# Substitutions in a nanobody against a WXG100 family protein

The target was a bacterial protein, a WXG100 family type VII secretion target: MALNPQQYAQLKAFRDLIATTMDRLGQAQSQAALSQTVGDIAPRWDDVDGDFANVLRDVGNSVWTMPFAQVRPTVSAIVGHLGQQLGEVDQELASG

The starting nanobody, numbered sequentially rather than by an antibody scheme, was: EVQLVESGGGLVQAGGSLRLSCVASGITVSTNLLAWYRQPPGNERDWVATIYRDYTSYADSVKGRFTVSRDNAKNTLYLQMNSLEPEDTATYYCWDWNNEIWGQGTLVTVSS

Computed backbone of the complex, before any changes:
Amino acid sequence: MALNPQQYAQLKAFRDLIATTMDRLGQAQSQAALSQTVGDIAPRWDDVDGDFANVLRDVGNSVWTMPFAQVRPTVSAIVGHLGQQLGEVDQELASG
Amino acid sequence: EVQLVESGGGLVQAGGSLRLSCVASGITVSTNLLAWYRQPPGNERDWVATIYRDYTSYADSVKGRFTVSRDNAKNTLYLQMNSLEPEDTATYYCWDWNNEIWGQGTLVTVSS
């Protein structure tokens, strides 16, 4: 089923949020960078996927209680999850 | 009250298999960001695997040999460990990112 222009614009905005989140998380190479990144990005997810927004906050808060080396692989896993989601969204956009 | 309890550890020969369980209370296994970590003797705690929604991810050293899964009805997280090597010897912990809580750990010893 083809998307109308408004549905397409909404899906494109969601796609852009996913891509931005992946890029920002991938660039965070320190505890401070991750904490700041989460502070900037998590609110943008509150109306889109509130459970995910809270997961981001929980991971961001752990940098003060866990070594970054123990947190970083989970950040990479979150990026992988978003990459899978991005692929699904891109496929839907291409069919519209 | 929030609690994670690991079990299933033991002594196993190289090449063998074990399945670890992590039974959760006060935590919804199906919705939380959950992970397995391990601490080899005298070393730091290392990441093993993560499960979130339909996504799983593994450390390179265990990829293809270990599988994380869950049973939502039993509120239990599993780690299936195949083709075990002596380097897999460690105390294995489950971790809930949402509640920032560890289990008590279960010891896996892999003999050569």

Every structure and binding outcome described here was predicted by computation, not measured.

## Trial 1: W97R

The binder's W97, in CDR3, lay against target residues V59, S62, M66, V71 and T74, and hydrogen-bonded to T74. Per the model, binding after W97R fell far below that of the starting design, which remained the template.

The variant could not be placed reliably on the target. Arginine probably suited this largely nonpolar patch poorly, bringing a charge where an aromatic face had been.

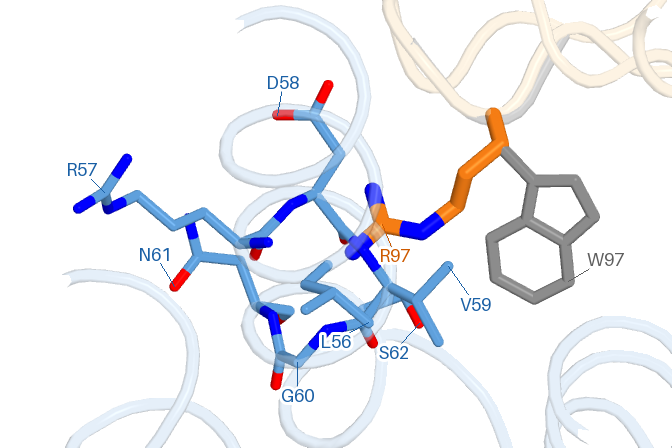
W97R overlaid on the earlier design's pose, with the old side chain in gray, the new one in orange and target residues, including D58, V59 and S62, in blue. Dashes in these pictures mark polar contacts in a single prediction; some don't hold up in repeat predictions, and the text doesn't count them.

## Trial 2: S57R

In the binder's CDR2, the small S57 rested on target A77. The predicted verdict on S57R was a severely impaired binder, and the template stood.

No dependable pose emerged to show why. A serine facing an alanine on a helix suggests a close approach, which may have left too little room for arginine.

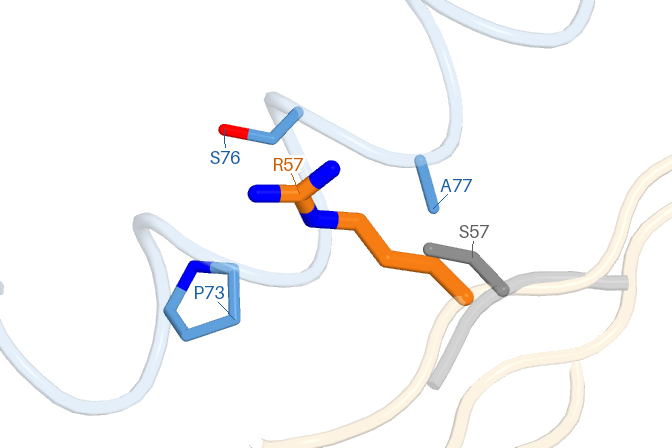
S57R with target residues P73, S76 and A77.

## Trial 3: N98R

The binder's N98, in CDR3, only grazed target V55 and D58. The prediction flagged N98R as probably tighter than the template, and the substitution was carried forward.

R98 lay against D58 and formed a salt bridge with it. Meanwhile, target T74 gained a hydrogen bond from binder T50 and lost the one from W97. The likely benefit was a long side chain with a polar tip that could engage an aspartate asparagine had scarcely reached.

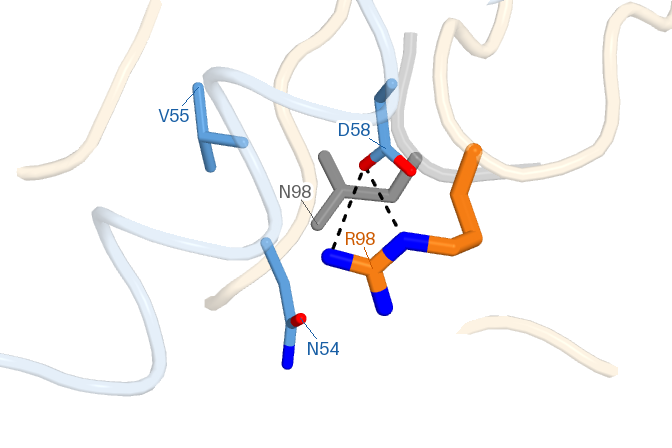
N98R with target residues N54, V55 and D58.

## Trial 4: L33Y

In CDR1, the binder's L33 touched target V55 and T74. The model suggested that L33Y left affinity far lower than the template's, so leucine stayed.

The variant had no trustworthy bound pose. Leucine sat where two helical stretches of the target came together, and a rigid tyrosine ring was plausibly too large for that space.

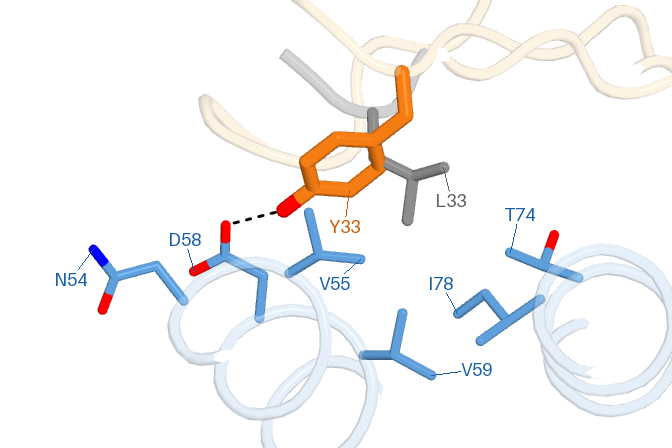
L33Y with target residues including V55, V59, T74 and I78.

## Trial 5: L33K

L33K gave the same binder position, against target V55 and T74, a flexible, positively charged side chain. Predicted binding dropped steeply relative to the template, and the substitution was discarded.

Again the complex was too uncertain to read. Lysine can bend to fit, so the likelier problem was the cost of taking its charge out of water and into mostly nonpolar surroundings.

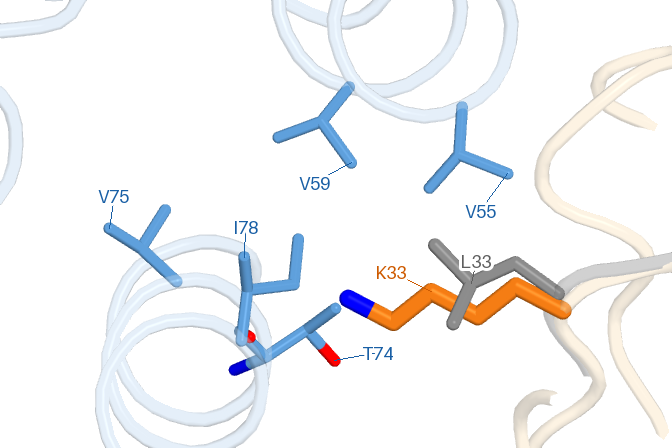
L33K overlaid on the earlier design's pose, with target residues including V55, V59, T74 and I78.

## Trial 6: W97Y and E100R

Two binder residues in CDR3 changed together: W97, which covered target V59, S62, M66, V71 and T74, became tyrosine, and E100, which touched target T65, became arginine. The computed verdict was an improved binder, and both substitutions entered the template.

Y97 kept V59, S62 and T74, gave up M66 and V71, and restored this position's hydrogen bond to T74. R100 merely brushed target N61, S62 and T65. A smaller aromatic ring with a hydroxyl may have fitted well, but the charge reversal at 100 could also have mattered, and neither was tested alone.

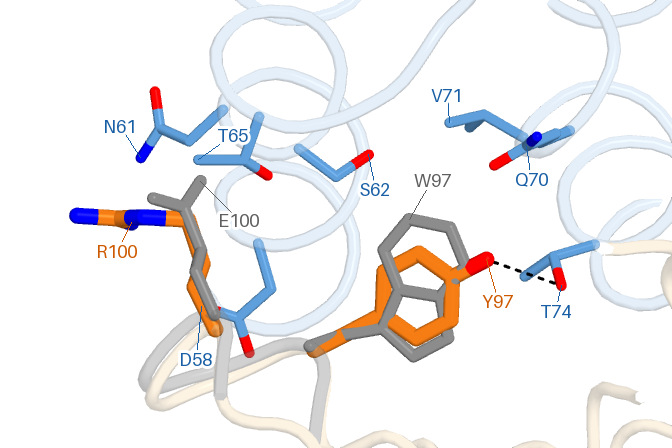
W97Y and E100R with target residues including N61, S62, T65, V71 and T74.

## Trial 7: Y55A

The binder's Y55, in CDR2, stretched across target A77, G80 and H81. Y55A was flagged in the prediction as probably looser than the template and was not kept.

Alanine reached only H81, and a new packing contact between binder T50 and target T74 evidently did not compensate. Glycine leaves a flat spot on a helix, and the tyrosine ring probably covered the one at G80 as a methyl group could not.

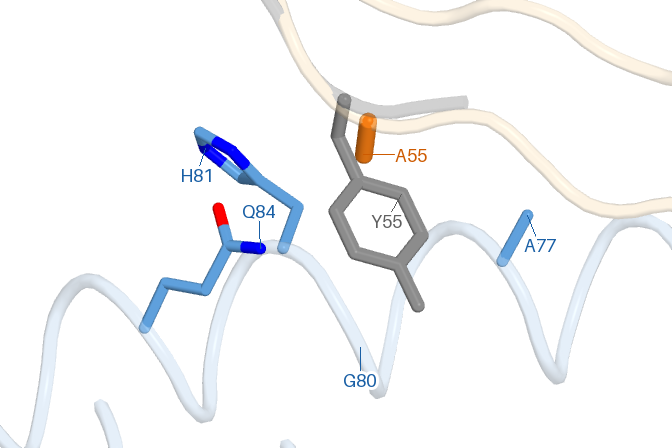
Y55A with target residues A77, G80, H81 and Q84.

## Trial 8: Y52N and Y55T

Both of the binder's CDR2 tyrosines became small polar residues. Y52 had touched target F52, V55 and H81, and Y55 had covered target A77, G80 and H81. The model suggested that Y52N with Y55T left affinity lower than before, so the template was unchanged.

N52 made only glancing contact with target V55, while T55 touched H81 and hydrogen-bonded to it. Binder T50 also lost its contact with A77. The lost packing probably outweighed the new hydrogen bond, though the blame could not be divided between the substitutions.

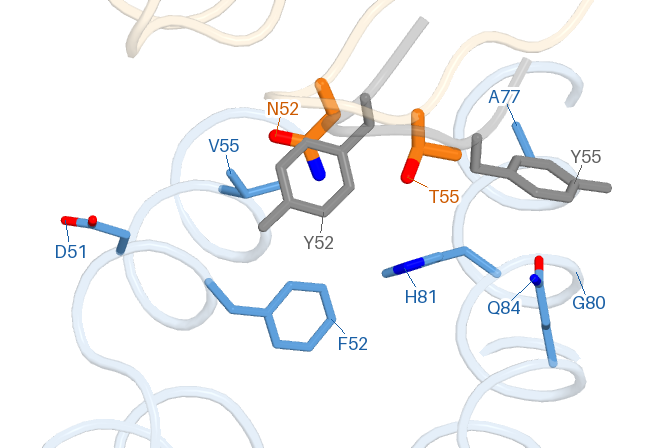
Y52N and Y55T with target residues including F52, V55, A77, G80 and H81.

## Trial 9: Y52D and R98H

Y52D replaced the binder ring that met target F52, V55 and H81, while R98H replaced the arginine paired with target D58. Per the model, binding moved sharply downward from the template's, and neither substitution was retained.

There was no reliable pose to inspect. Aspartate would have put a charge beside nonpolar residues, and the shorter, mostly neutral histidine may have engaged D58 less well. Either or both could have been responsible.

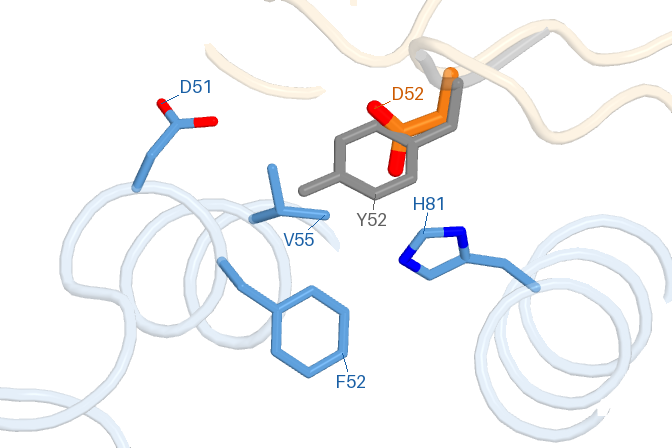
Y52D overlaid on the earlier design's pose, with target residues D51, F52, V55 and H81.

## Trial 10: R98V

This time the binder's R98, salt-bridged to target D58, changed alone. The predicted verdict on R98V was an impaired binder, and the template kept its arginine.

Valine still touched D58, but the salt bridge was gone. Contact alone was apparently not enough from a short hydrocarbon side chain that could offer a carboxylate neither a charge nor a hydrogen bond.

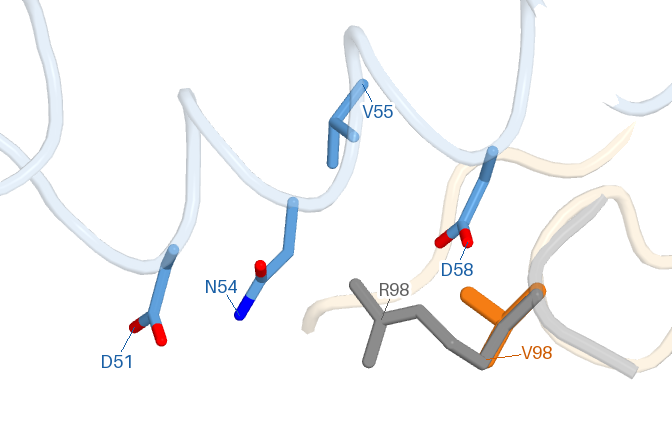
R98V with target residues D51, N54, V55 and D58.

## Trial 11: S57Y and R98Q

S57Y enlarged the binder residue resting on target A77, and R98Q neutralized the one paired with target D58. The prediction flagged the pair as probably much looser than the template, and both were dropped.

Y57 touched target A77, I78 and H81, while Q98 stayed against D58 without a salt bridge. These contacts did not readily explain so large a loss. Bulk at 57 may have strained the fit, as suspected for S57R, but the change at 98 could have contributed too.

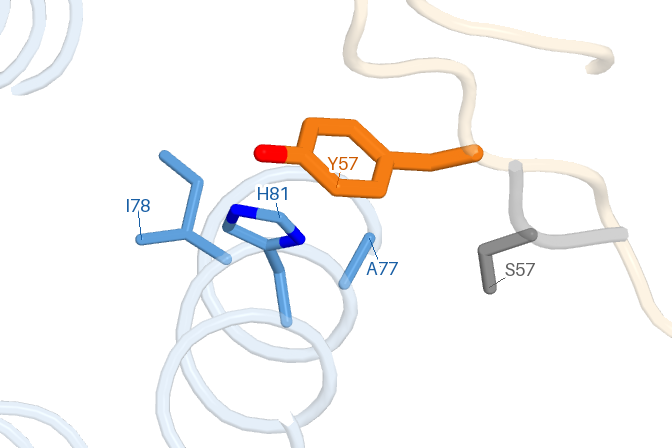
S57Y with target residues A77, I78 and H81.

## Trial 12: Y52F

Y52F removed just the hydroxyl from the binder's Y52, which sat against target F52, V55 and H81. The model suggested that affinity stayed about where it was, and the template kept tyrosine.

The binder's new phenylalanine met the same target residues. The hydroxyl therefore seemed to add little, pointing to a mainly nonpolar role for this position.

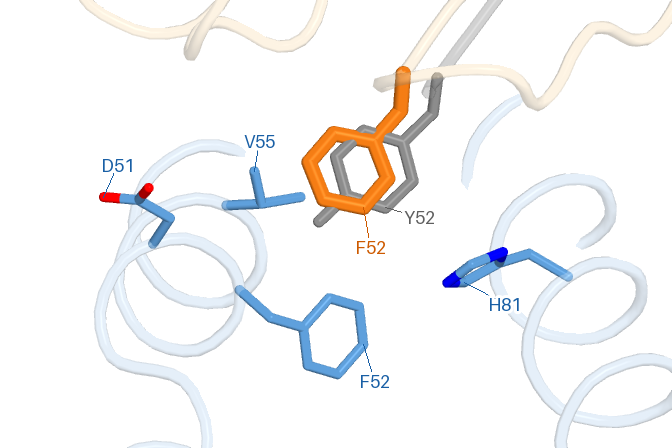
The binder's Y52F with target residues D51, F52, V55 and H81.

## Trial 13: R98D

R98D reversed the charge of the binder residue that formed the salt bridge with target D58. Modelled binding fell a long way relative to the template, so the substitution was set aside.

D98 placed its negative charge close to that of D58. Turning attraction into repulsion would explain why aspartate fared worse than the uncharged valine had.

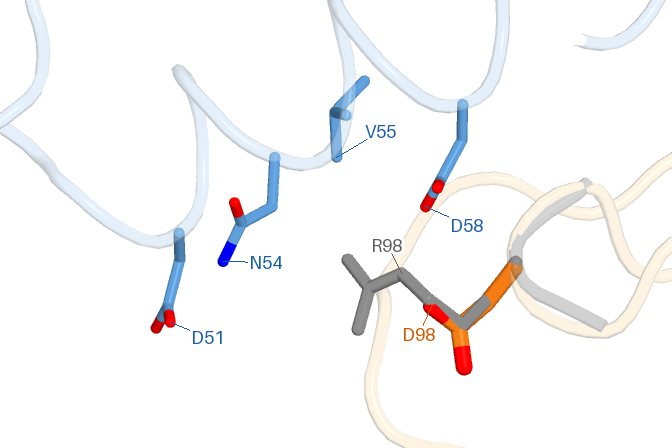
R98D with target residues D51, N54, V55 and D58.

## Trial 14: Y52V

Y52V exchanged the binder's ring against target F52, V55 and H81 for a compact, branched hydrocarbon. The computed verdict was an improved binder, and this variant became the template.

V52 kept H81 but otherwise changed partners, meeting target A77 and I78. Other binder residues gained contacts too: L33 with target V59, T50 with T74, and R53 with F52. A smaller nonpolar side chain probably let the surrounding surface settle closer to the target. Asparagine and aspartate were also small, but both were polar and had come with other substitutions.

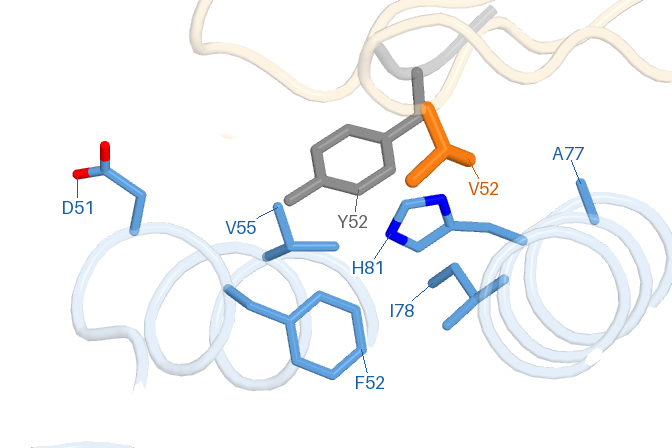
Y52V with target residues including F52, V55, A77, I78 and H81.

## Trial 15: W95N

The binder's W95, in CDR3, leaned on target M66. The prediction flagged W95N as probably indistinguishable from the template, which stayed as it was.

Asparagine hardly reached M66, but binder Y97 picked up a contact there. The large ring at 95 seemed dispensable, perhaps because Y97 and the framework's W102 could cover the methionine without it.

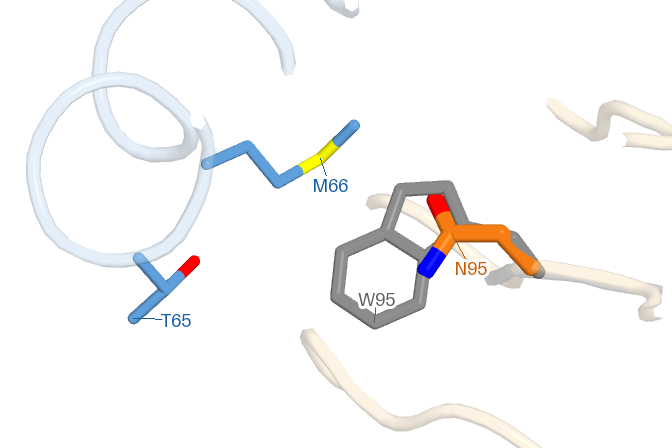
W95N with target residues T65 and M66.

## Trial 16: T50V

In CDR2, the binder's T50 touched target T74 and A77 and hydrogen-bonded to T74. T50V kept roughly the same shape without the hydroxyl. The model suggested that affinity was essentially unchanged, and threonine remained in the template.

V50 only skimmed T74 and A77, and binder R53 lost its contact with target F52. However, the binder's framework residue W47 now hydrogen-bonded to T74, and that replacement partner may have offset the losses.

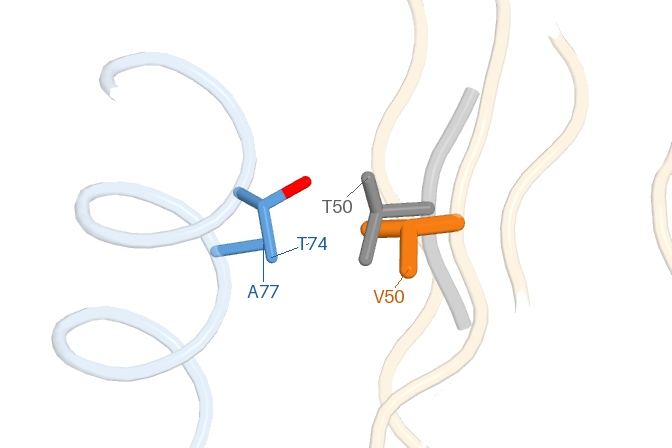
T50V with target residues T74 and A77.

## Trial 17: L33E and S57L

By now the binder's L33 nestled among target V55, V59, T74 and I78, while S57 still rested on target A77. Per the model, L33E with S57L sent binding far below the template's, and neither was adopted.

No credible pose was found. A buried charge at 33 and extra bulk at 57 were both plausible causes, echoing L33K and S57R, but this trial could not separate them.

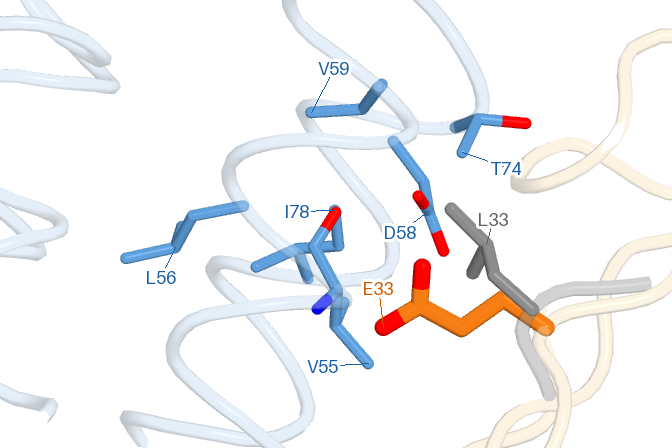
L33E overlaid on the earlier design's pose, with target residues including V55, V59, T74 and I78.

## Trial 18: L33A

L33A trimmed the binder's side chain among target V55, V59, T74 and I78 to a methyl group. The predicted verdict was a roughly equivalent binder, and the template retained leucine.

A33 made only faint contact with V55 and V59. Binder T31 gained a contact with target D51, while binder V52 and R53 lost theirs with target A77 and F52, respectively. The contacts did not fully explain this tolerance, but spare room here seemed far less costly than charge or excess bulk.

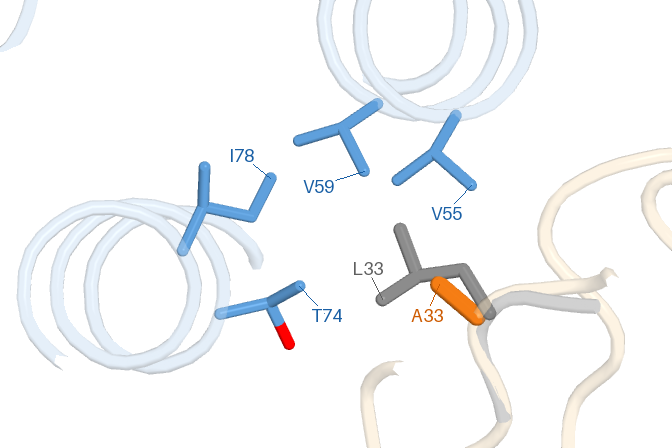
L33A with target residues V55, V59, T74 and I78.

## Trial 19: R98Y

R98Y put a neutral aromatic residue in place of the binder arginine salt-bridged to target D58. The prediction flagged it as probably on a par with the template, and arginine stayed.

Y98 lay against D58 with no salt bridge, so a positive charge was apparently not essential. Tyrosine's length, broad ring and polar tip may have made up for it in a way that valine could not.

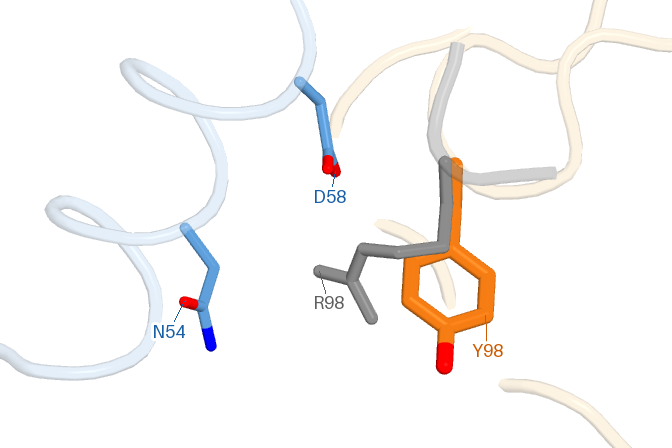
R98Y with target residues N54 and D58.

## The final design: Y52V, W97Y, N98R and E100R

The best design overall was the template established in trial 14, which was predicted to bind far better than the starting nanobody: EVQLVESGGGLVQAGGSLRLSCVASGITVSTNLLAWYRQPPGNERDWVATIVRDYTSYADSVKGRFTVSRDNAKNTLYLQMNSLEPEDTATYYCWDYRNRIWGQGTLVTVSS

Its interface was modelled with confidence. Alongside the CDR contacts, the binder's framework took part, with Y37 and R45 hydrogen-bonding to target Q70, W47 resting on P73 and W102 on M66.

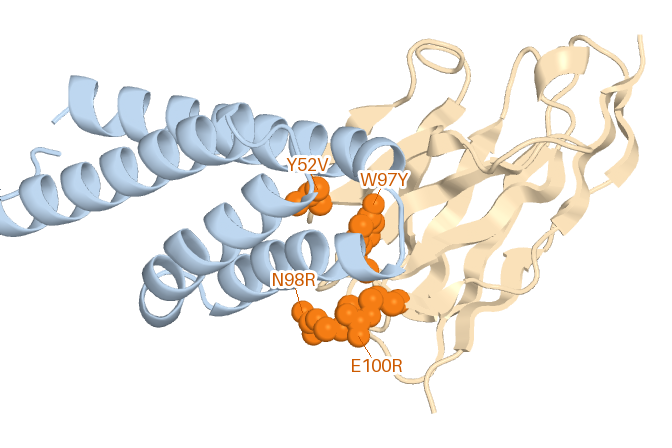
The whole final complex, with the target in pale blue, the binder in pale orange and the side chains that differ from the start as orange spheres.

## What this target wants from a binder

The predictions favored a close, largely nonpolar fit along the target's helices. In the binder's CDR2, that meant a compact hydrophobic residue at 52, where valine beat tyrosine, and a broad ring at 55 over target A77, G80 and H81. Serine was favored at 57, since every variant with something larger there fared far worse, although only arginine was tested alone. In CDR1, position 33 accepted leucine or alanine.

In CDR3, the predictions favored an aromatic residue at 97 against target V59, S62 and T74, with tyrosine's advantage seen only alongside E100R. Position 98 did best with a long, polar-tipped side chain against target D58, either arginine or tyrosine. The ring at 95 and the hydroxyl at 50 were each replaceable. The framework contacts and the salt bridge from binder R53 to target D49 were present at the start and the end, but were never tested.

The choices the predictions most clearly disfavored were charge or a bulky ring at 33, arginine at 57 or 97, and an acidic residue at 98. Cutting 55 down to alanine or putting valine at 98 carried a smaller but plain predicted cost.